# Mutating a nanobody against ribosomal protein uL30

The starting design is a 125-residue nanobody that sits on a mostly helical patch of its target, a DPANN-group protein containing the ferredoxin-like fold of large ribosomal subunit protein uL30.

Target sequence: MEKVAVVLIRSRIGTDIRIKDALDRLSLRKKMVCSVFDKSPSLMGMLERVKDYATYGEISDETFKLLSEKRKDRKAGSGSKSSVFFLAPPKGGFERKGIKVPFSNGGVLGYRKEKMNDLILKMI

Starting nanobody: QVQLQESGGGLVQAGGSLRLSCTTSGFTDDYYLLSWFRQAPGEEREFVGAILSGGTGTYYADSVKGRFTISRDNAKNTFYLQMNSLKTEDTAVYYCAAKSIRYYGKRNPSVYRYWGQGTQVTVSS

Backbone model:
Amino acid sequence: MEKVAVVLIRSRIGTDIRIKDALDRLSLRKKMVCSVFDKSPSLMGMLERVKDYATYGEISDETFKLLSEKRKDRKAGSGSKSSVFFLAPPKGGFERKGIKVPFSNGGVLGYRKEKMNDLILKMI
Amino acid sequence: QVQLQESGGGLVQAGGSLRLSCTTSGFTDDYYLLSWFRQAPGEEREFVGAILSGGTGTYYADSVKGRFTISRDNAKNTFYLQMNSLKTEDTAVYYCAAKSIRYYGKRNPSVYRYWGQGTQVTVSS
């Protein structure tokens, strides 16, 4: 099963209630928190709704295994279908155009497909 | 530049054991999947197993589970394939290979950027 990681990038303070609710469902309560889910159409739709605050993409089994070895899964033993990790800021920093610009335009936000592996590996 | 070199191939009787080594050089800070493939004459290269360079994760083809073990010695920049309970079907040229773990397809030789030259393993009955 292909896995998707999502990392909260921008502060959720001052966002409308619908955005806060979606971030809560994704377990994204603070910046640099990473949640991992099995990929599904419903998940991808929810991630689209929060793309201005988070970055996400598919990660390999190898990336998830390393992430799980190097960071504590905050949901372990809870029965949750997702995993949650507290990550460090990325080694070498984020993309040049910054945290308010989509990945497609040289920034950080939104869907980055398999390039999500690169980001996670810099944050563990 | 990452470079890989196999050693330890040879002739062994069925039921026996053999240990292959792959010496690596040119490692960066990146994470790699370090893998063994094998190829019998007239056949495509086949995934045997792999180990994560930055962790403890291993992967094995079903045909070798329980018989083959992959390990590594970071001090020697070497990873190993310990082959036990060898069968004549295990006869092949064995290759070590490496790819960045950011790319999918651990079982697909086409996604591996770095390869060794191969070492022959022959299992006689």

All structures and binding effects described here are model predictions, and experiments might show something different. Residues are numbered sequentially along each chain, without an antibody numbering scheme.

In CDR1, binder Y31 rests against target L66, K70 and L121, and binder L33 meets target E62. CDR2 runs along the target helix from D61 to K70, contacting it through binder L52, G54, T56 and Y59. In CDR3, I101 lies against target E62, L66 and L121, binder R102 forms a salt bridge with target D118, and binder Y104 reaches target I59 and S60.

Each mutant carries one mutation in the binder and is compared with the running best, initially the starting design.

## Y to I at position 31

Y31 lies against target L66, K70 and L121, and isoleucine replaces its ring with a shorter, branched hydrocarbon. Predicted affinity falls sharply, so tyrosine stays. The mutant cannot be placed reliably on the target, which leaves no contacts to interpret. Hydrophobic character alone is apparently not enough here, despite the neighbouring leucines.

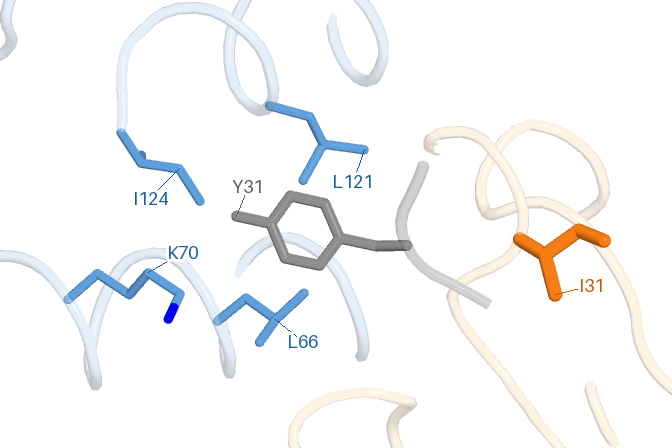
Y to I at position 31, overlaid on the earlier pose, with the old side chain gray, the new one orange and target L66, K70, L121 and I124 blue. Here and below, any dashes link polar atoms that lie close in one sampled model; the discussion ignores those that don't recur across predictions.

## G to S at position 55

G55 only grazes target L66 and E69, and serine adds a small polar side chain. The mutant scores about level with the running best and is not kept. S55 hydrogen-bonds to E69, but binder G54 loses its backbone bond to target K70, and binder Y59 loses its contacts with target D61 and K65. The gain and losses plausibly cancel.

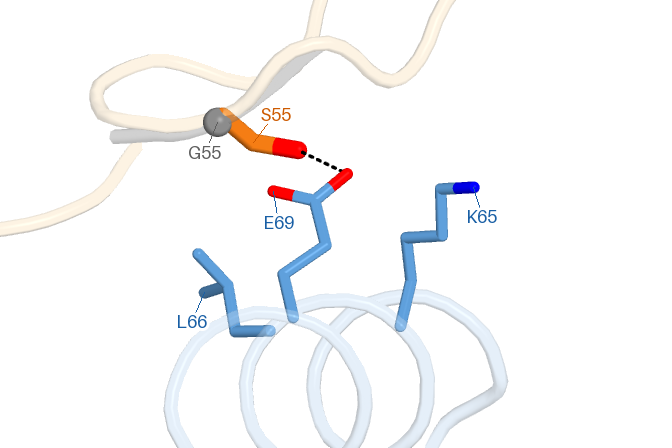
G to S at position 55, with target K65, L66 and E69.

## Y to N at position 31

Asparagine puts a small amide in place of the ring that touches target L66, K70 and L121. Predicted affinity rises, and this mutant becomes the running best. N31 retains only the L121 contact, but binder K99 gains a salt bridge with target E62, and the backbone of binder I101 gains a hydrogen bond to target T63. Asparagine may let CDR3 settle more favorably, although smaller size cannot be the whole reason, given the isoleucine result.

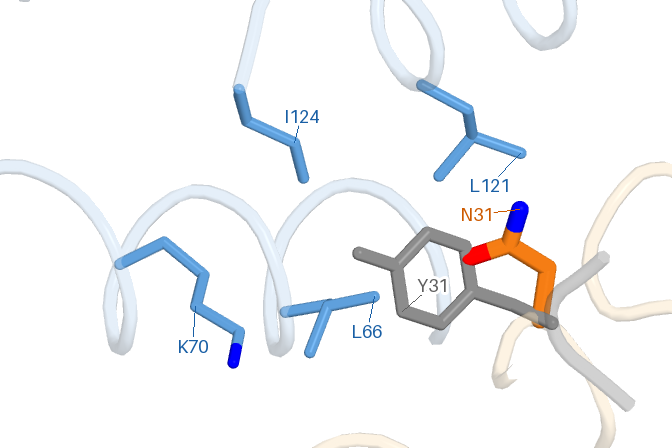
Y to N at position 31, with target L66, K70, L121 and I124.

## G to Q at position 54

G54 hydrogen-bonds through its backbone to target K70, and glutamine adds a long polar side chain. The mutant scores far below the running best. Q54 leans on target L66 and binder K106 pairs with target E62, but the K70 bond disappears. So do the backbone bond from binder G57 to target E69 and the contacts of binder Y59 with target D61 and K65. Accommodating the side chain probably displaces CDR2.

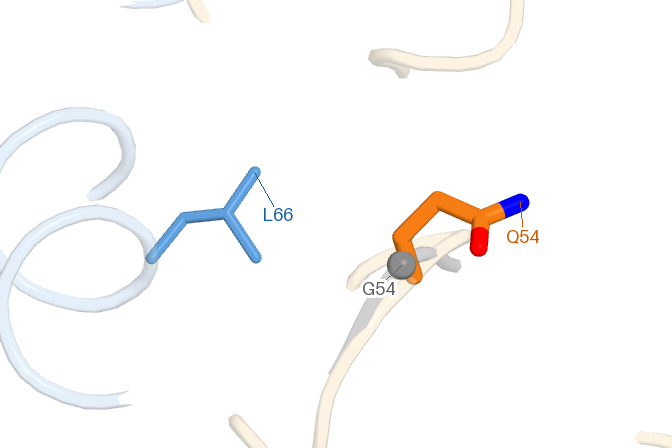
G to Q at position 54, beside target L66.

## G to R at position 55

Arginine brings a long, positively charged side chain to where G55 skims target L66 and E69. The mutation is predicted to diminish binding greatly, and glycine stays. No dependable bound arrangement emerges. One possibility is that the loop lacks room for arginine, whatever attraction E69 might offer.

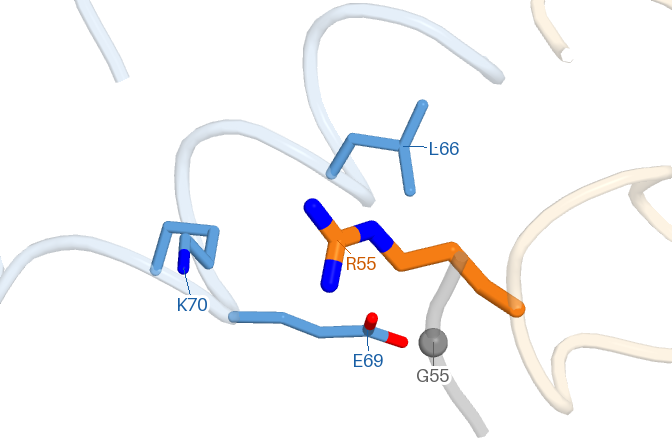
G to R at position 55, with target L66, E69 and K70.

## G to T at position 57

G57 makes a backbone hydrogen bond to target E69, and threonine adds a hydroxyl and a methyl group. The mutant scores above the running best, so T57 is carried forward with N31. The backbone bond persists, while the new side chain hydrogen-bonds to E69 and rests against target K65. Threonine likely suits this spot because it offers a donor to the carboxylate and a nonpolar surface to the lysine's hydrocarbon stem.

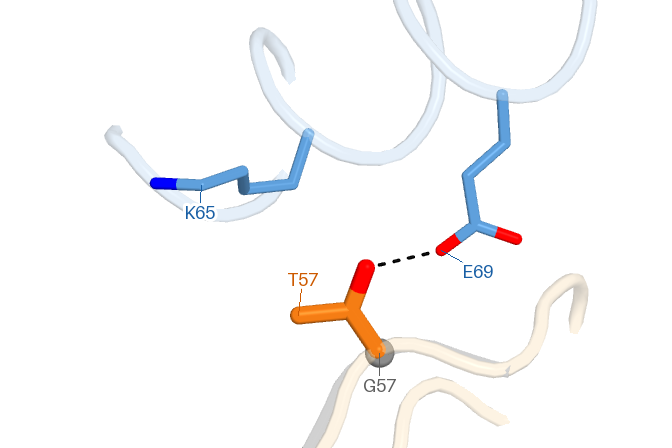
G to T at position 57, with target K65 and E69.

## T to E at position 57

T57 touches target K65 and bonds to target E69 through backbone and side chain. With glutamate in its place, predicted affinity falls steeply, so threonine stays. E57 keeps the K65 contact and the backbone bond but brings a negative charge close to E69, and binder L52 comes away from target L66. Repulsion is the likely cause, and a new salt bridge from binder K106 to target E62 does not compensate.

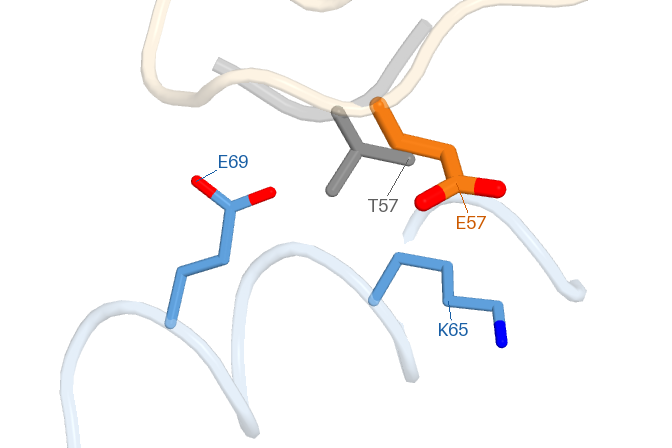
T to E at position 57, with target K65 and E69.

## T to K at position 56

T56 also hydrogen-bonds to target E69 through backbone and side chain, and lysine introduces a positive charge near that carboxylate. The mutant scores far below the running best. K56 hardly reaches E69, and binder G54 loses its bond to target K70, although binder K106 again pairs with target E62. The long side chain seems to disrupt the loop's close approach, so the opposite charges yield no salt bridge at E69.

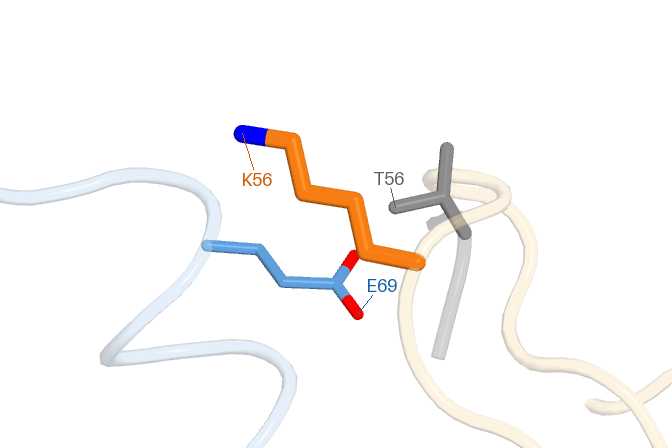
T to K at position 56, beside target E69.

## G to L at position 54

Leucine adds hydrophobic bulk to G54, whose backbone bonds to target K70. Predicted affinity falls, and glycine is retained. The K70 bond survives and binder N31 gains contact with target L66, while binder R102 loses contact with target L121. These shifts do not clearly explain the result. Since glutamine also scores below glycine, the turn may depend on glycine's small size or backbone freedom.

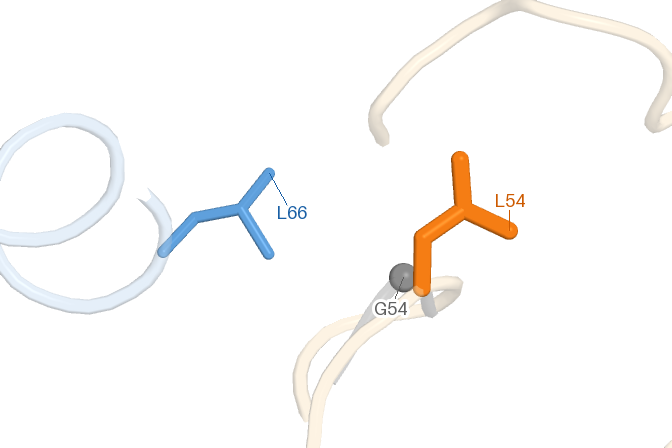
G to L at position 54, beside target L66.

## Y to S at position 104

Y104 lies against target I59 and S60 and hydrogen-bonds to the I59 backbone. Replacing it with serine is predicted to boost binding, and S104 joins N31 and T57 in the running best. Serine gives up the ring's contacts and only brushes S60, while binder R102 regains a backbone hydrogen bond to target N117 that the starting design also has. Removing the ring may let the rest of CDR3 sit better.

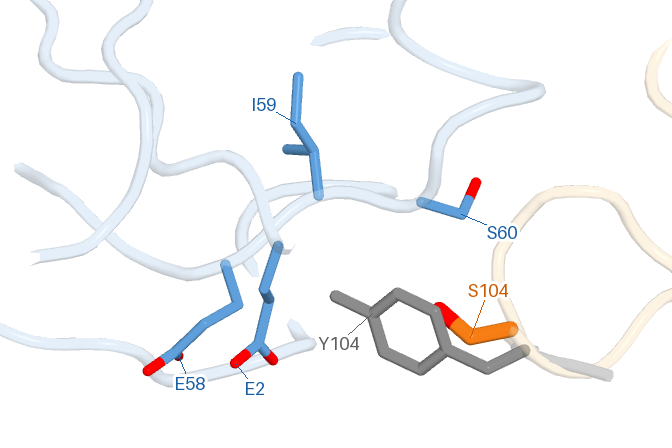
Y to S at position 104, with target E2, E58, I59 and S60.

## S to A at position 110

S110, in CDR3, has no persistent contact with the target, and alanine removes its hydroxyl. Predicted affinity is essentially unchanged, and serine stays. A110 makes no lasting contact either, which suggests that this hydroxyl matters little to the interface.

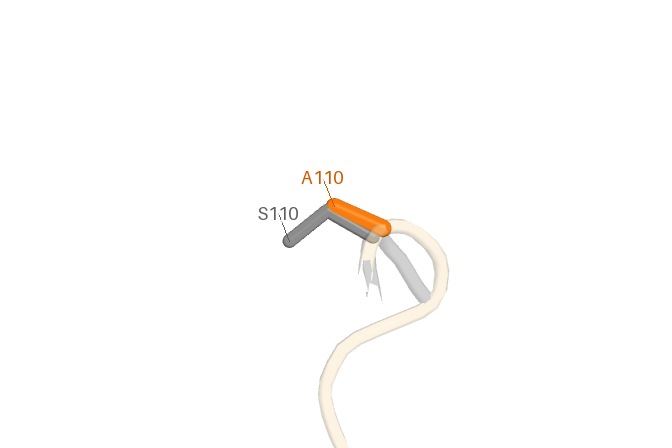
S to A at position 110, with no target residue near enough to show.

## I to H at position 101

I101 nestles against target E62, L66 and L121, with backbone hydrogen bonds to target S60 and T63. Histidine, a flatter and more polar residue, is predicted to diminish binding greatly and is not kept. H101 holds on to S60 and E62 but loses T63 and the leucines. Binder T57, Y59 and R102 also lose packing contacts, and R102 now lies against target E114, near the like charge of target K115. Isoleucine probably acts as a hydrophobic anchor that positions its neighbours.

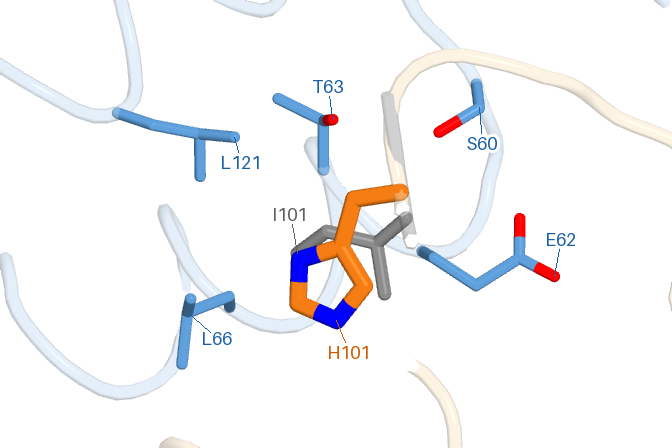
I to H at position 101, with target S60, E62, T63, L66 and L121.

## T to V at position 57

T57 rests on target K65 and hydrogen-bonds to target E69. Valine has nearly the same shape, with a methyl in place of the hydroxyl. The mutant scores below the running best. V57 still touches K65, but the side-chain and backbone bonds to E69 are gone. The close match in shape points to the hydroxyl as the source of threonine's advantage over valine.

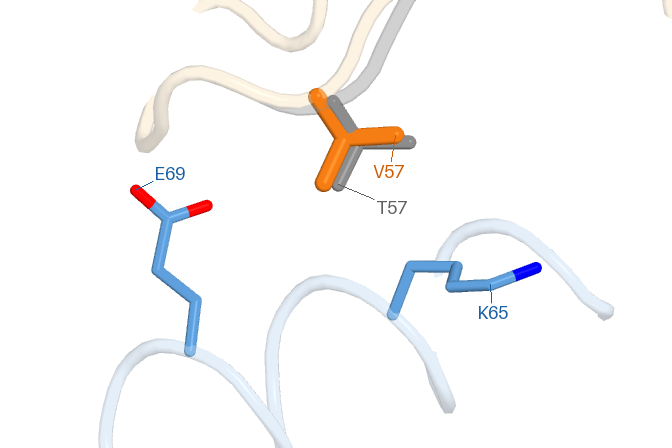
T to V at position 57, with target K65 and E69.

## T to A at position 56

Alanine trims T56, whose hydroxyl and backbone bond to target E69, to a methyl side chain. Predicted affinity holds about steady, and the running best keeps threonine. A56 preserves the backbone bond, which lysine loses. At this position the backbone contact therefore seems to matter more than the hydroxyl.

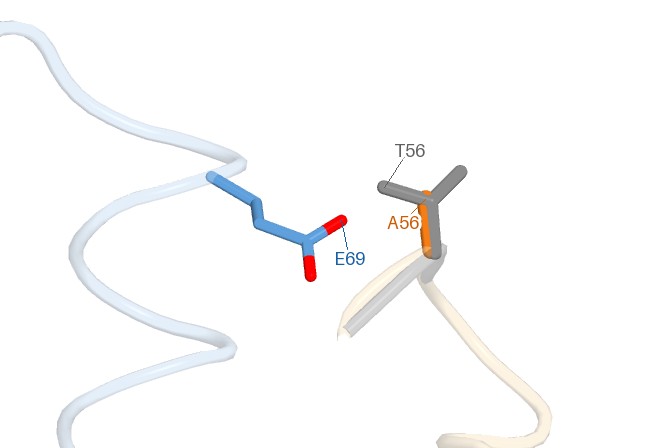
T to A at position 56, beside target E69.

## G to N at position 55

G55 makes only glancing contact with target L66 and E69, and asparagine adds an amide. Predicted affinity falls sharply, so glycine stays. N55 presses against E69 and hydrogen-bonds to it, and binder R102 gains packing with target D118. However, binder L52 leaves target K65, and the backbone bonds from binder G54 to target K70 and from binder T56 to target E69 break. Serine also costs the K70 bond without a net penalty, so the wider disturbance caused by a larger side chain is the likelier explanation.

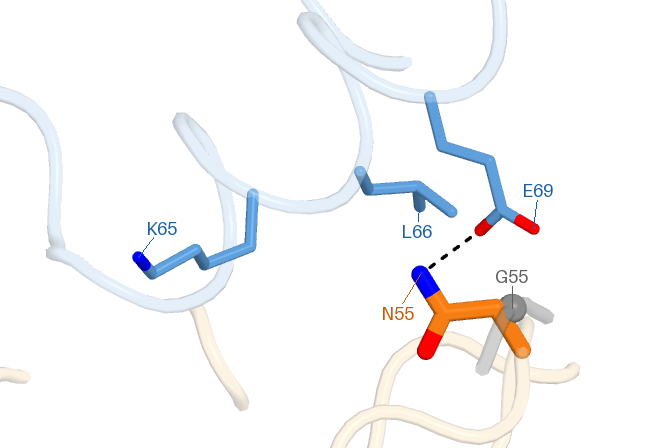
G to N at position 55, with target K65, L66 and E69.

## T to N at position 57

Asparagine offers a different hydrogen-bonding group where T57 touches target K65 and bonds to target E69. The mutation is predicted to diminish binding and is not kept. Like valine, N57 retains the K65 contact but forms no hydrogen bond to E69. Polarity alone appears insufficient, perhaps because the amide's donor sits farther from the backbone than threonine's hydroxyl does.

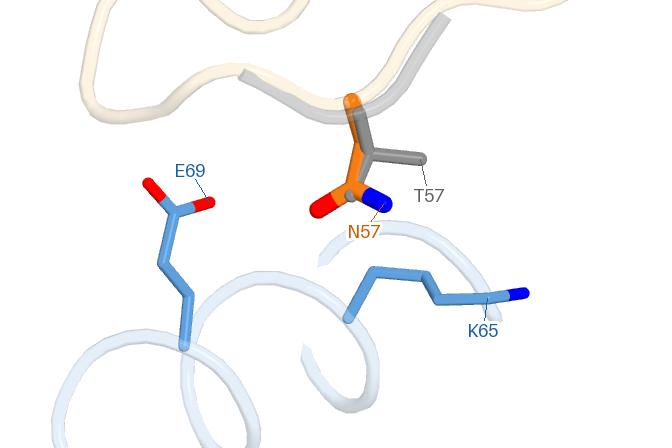
T to N at position 57, with target K65 and E69.

## The final design and what the target favors

The overall best design combines Y to N at position 31, G to T at position 57 and Y to S at position 104. It scores far above the starting design, and its interface is predicted with confidence.

Final nanobody: QVQLQESGGGLVQAGGSLRLSCTTSGFTDDNYLLSWFRQAPGEEREFVGAILSGGTTTYYADSVKGRFTISRDNAKNTFYLQMNSLKTEDTAVYYCAAKSIRYSGKRNPSVYRYWGQGTQVTVSS

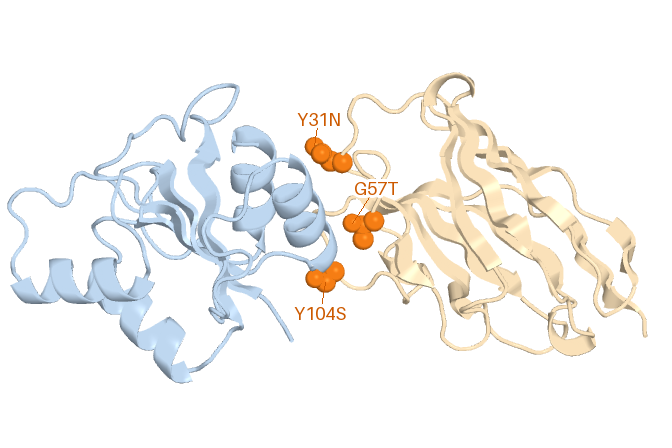
The final complex, with the target pale blue, the binder pale orange and the side chains that differ from the start as orange spheres.

The predictions favor a binder that covers target L66 and L121 with an aliphatic side chain, here I101, and holds CDR2 close to target E69. Threonine is the best residue tried at binder position 57, where it reaches both K65 and E69 of the target. The preceding turn favors compact residues: glycine at 54, glycine or serine at 55, and threonine or alanine at 56. Binder positions 31 and 104 favor asparagine and serine, respectively, even though tyrosine touches more of the target.

The modelled interface also includes salt bridges from binder K99 to target E62 and from binder R102 to target D118, with binder L33, L52 and Y59 gathered around E62. No mutant tests these positions directly.

The predictions disfavor bulky side chains at binder positions 54 to 56, a negative charge or loss of the hydroxyl at 57, isoleucine at 31 and histidine at 101. A new local contact tends to be favored only when the surrounding backbone hydrogen bonds survive.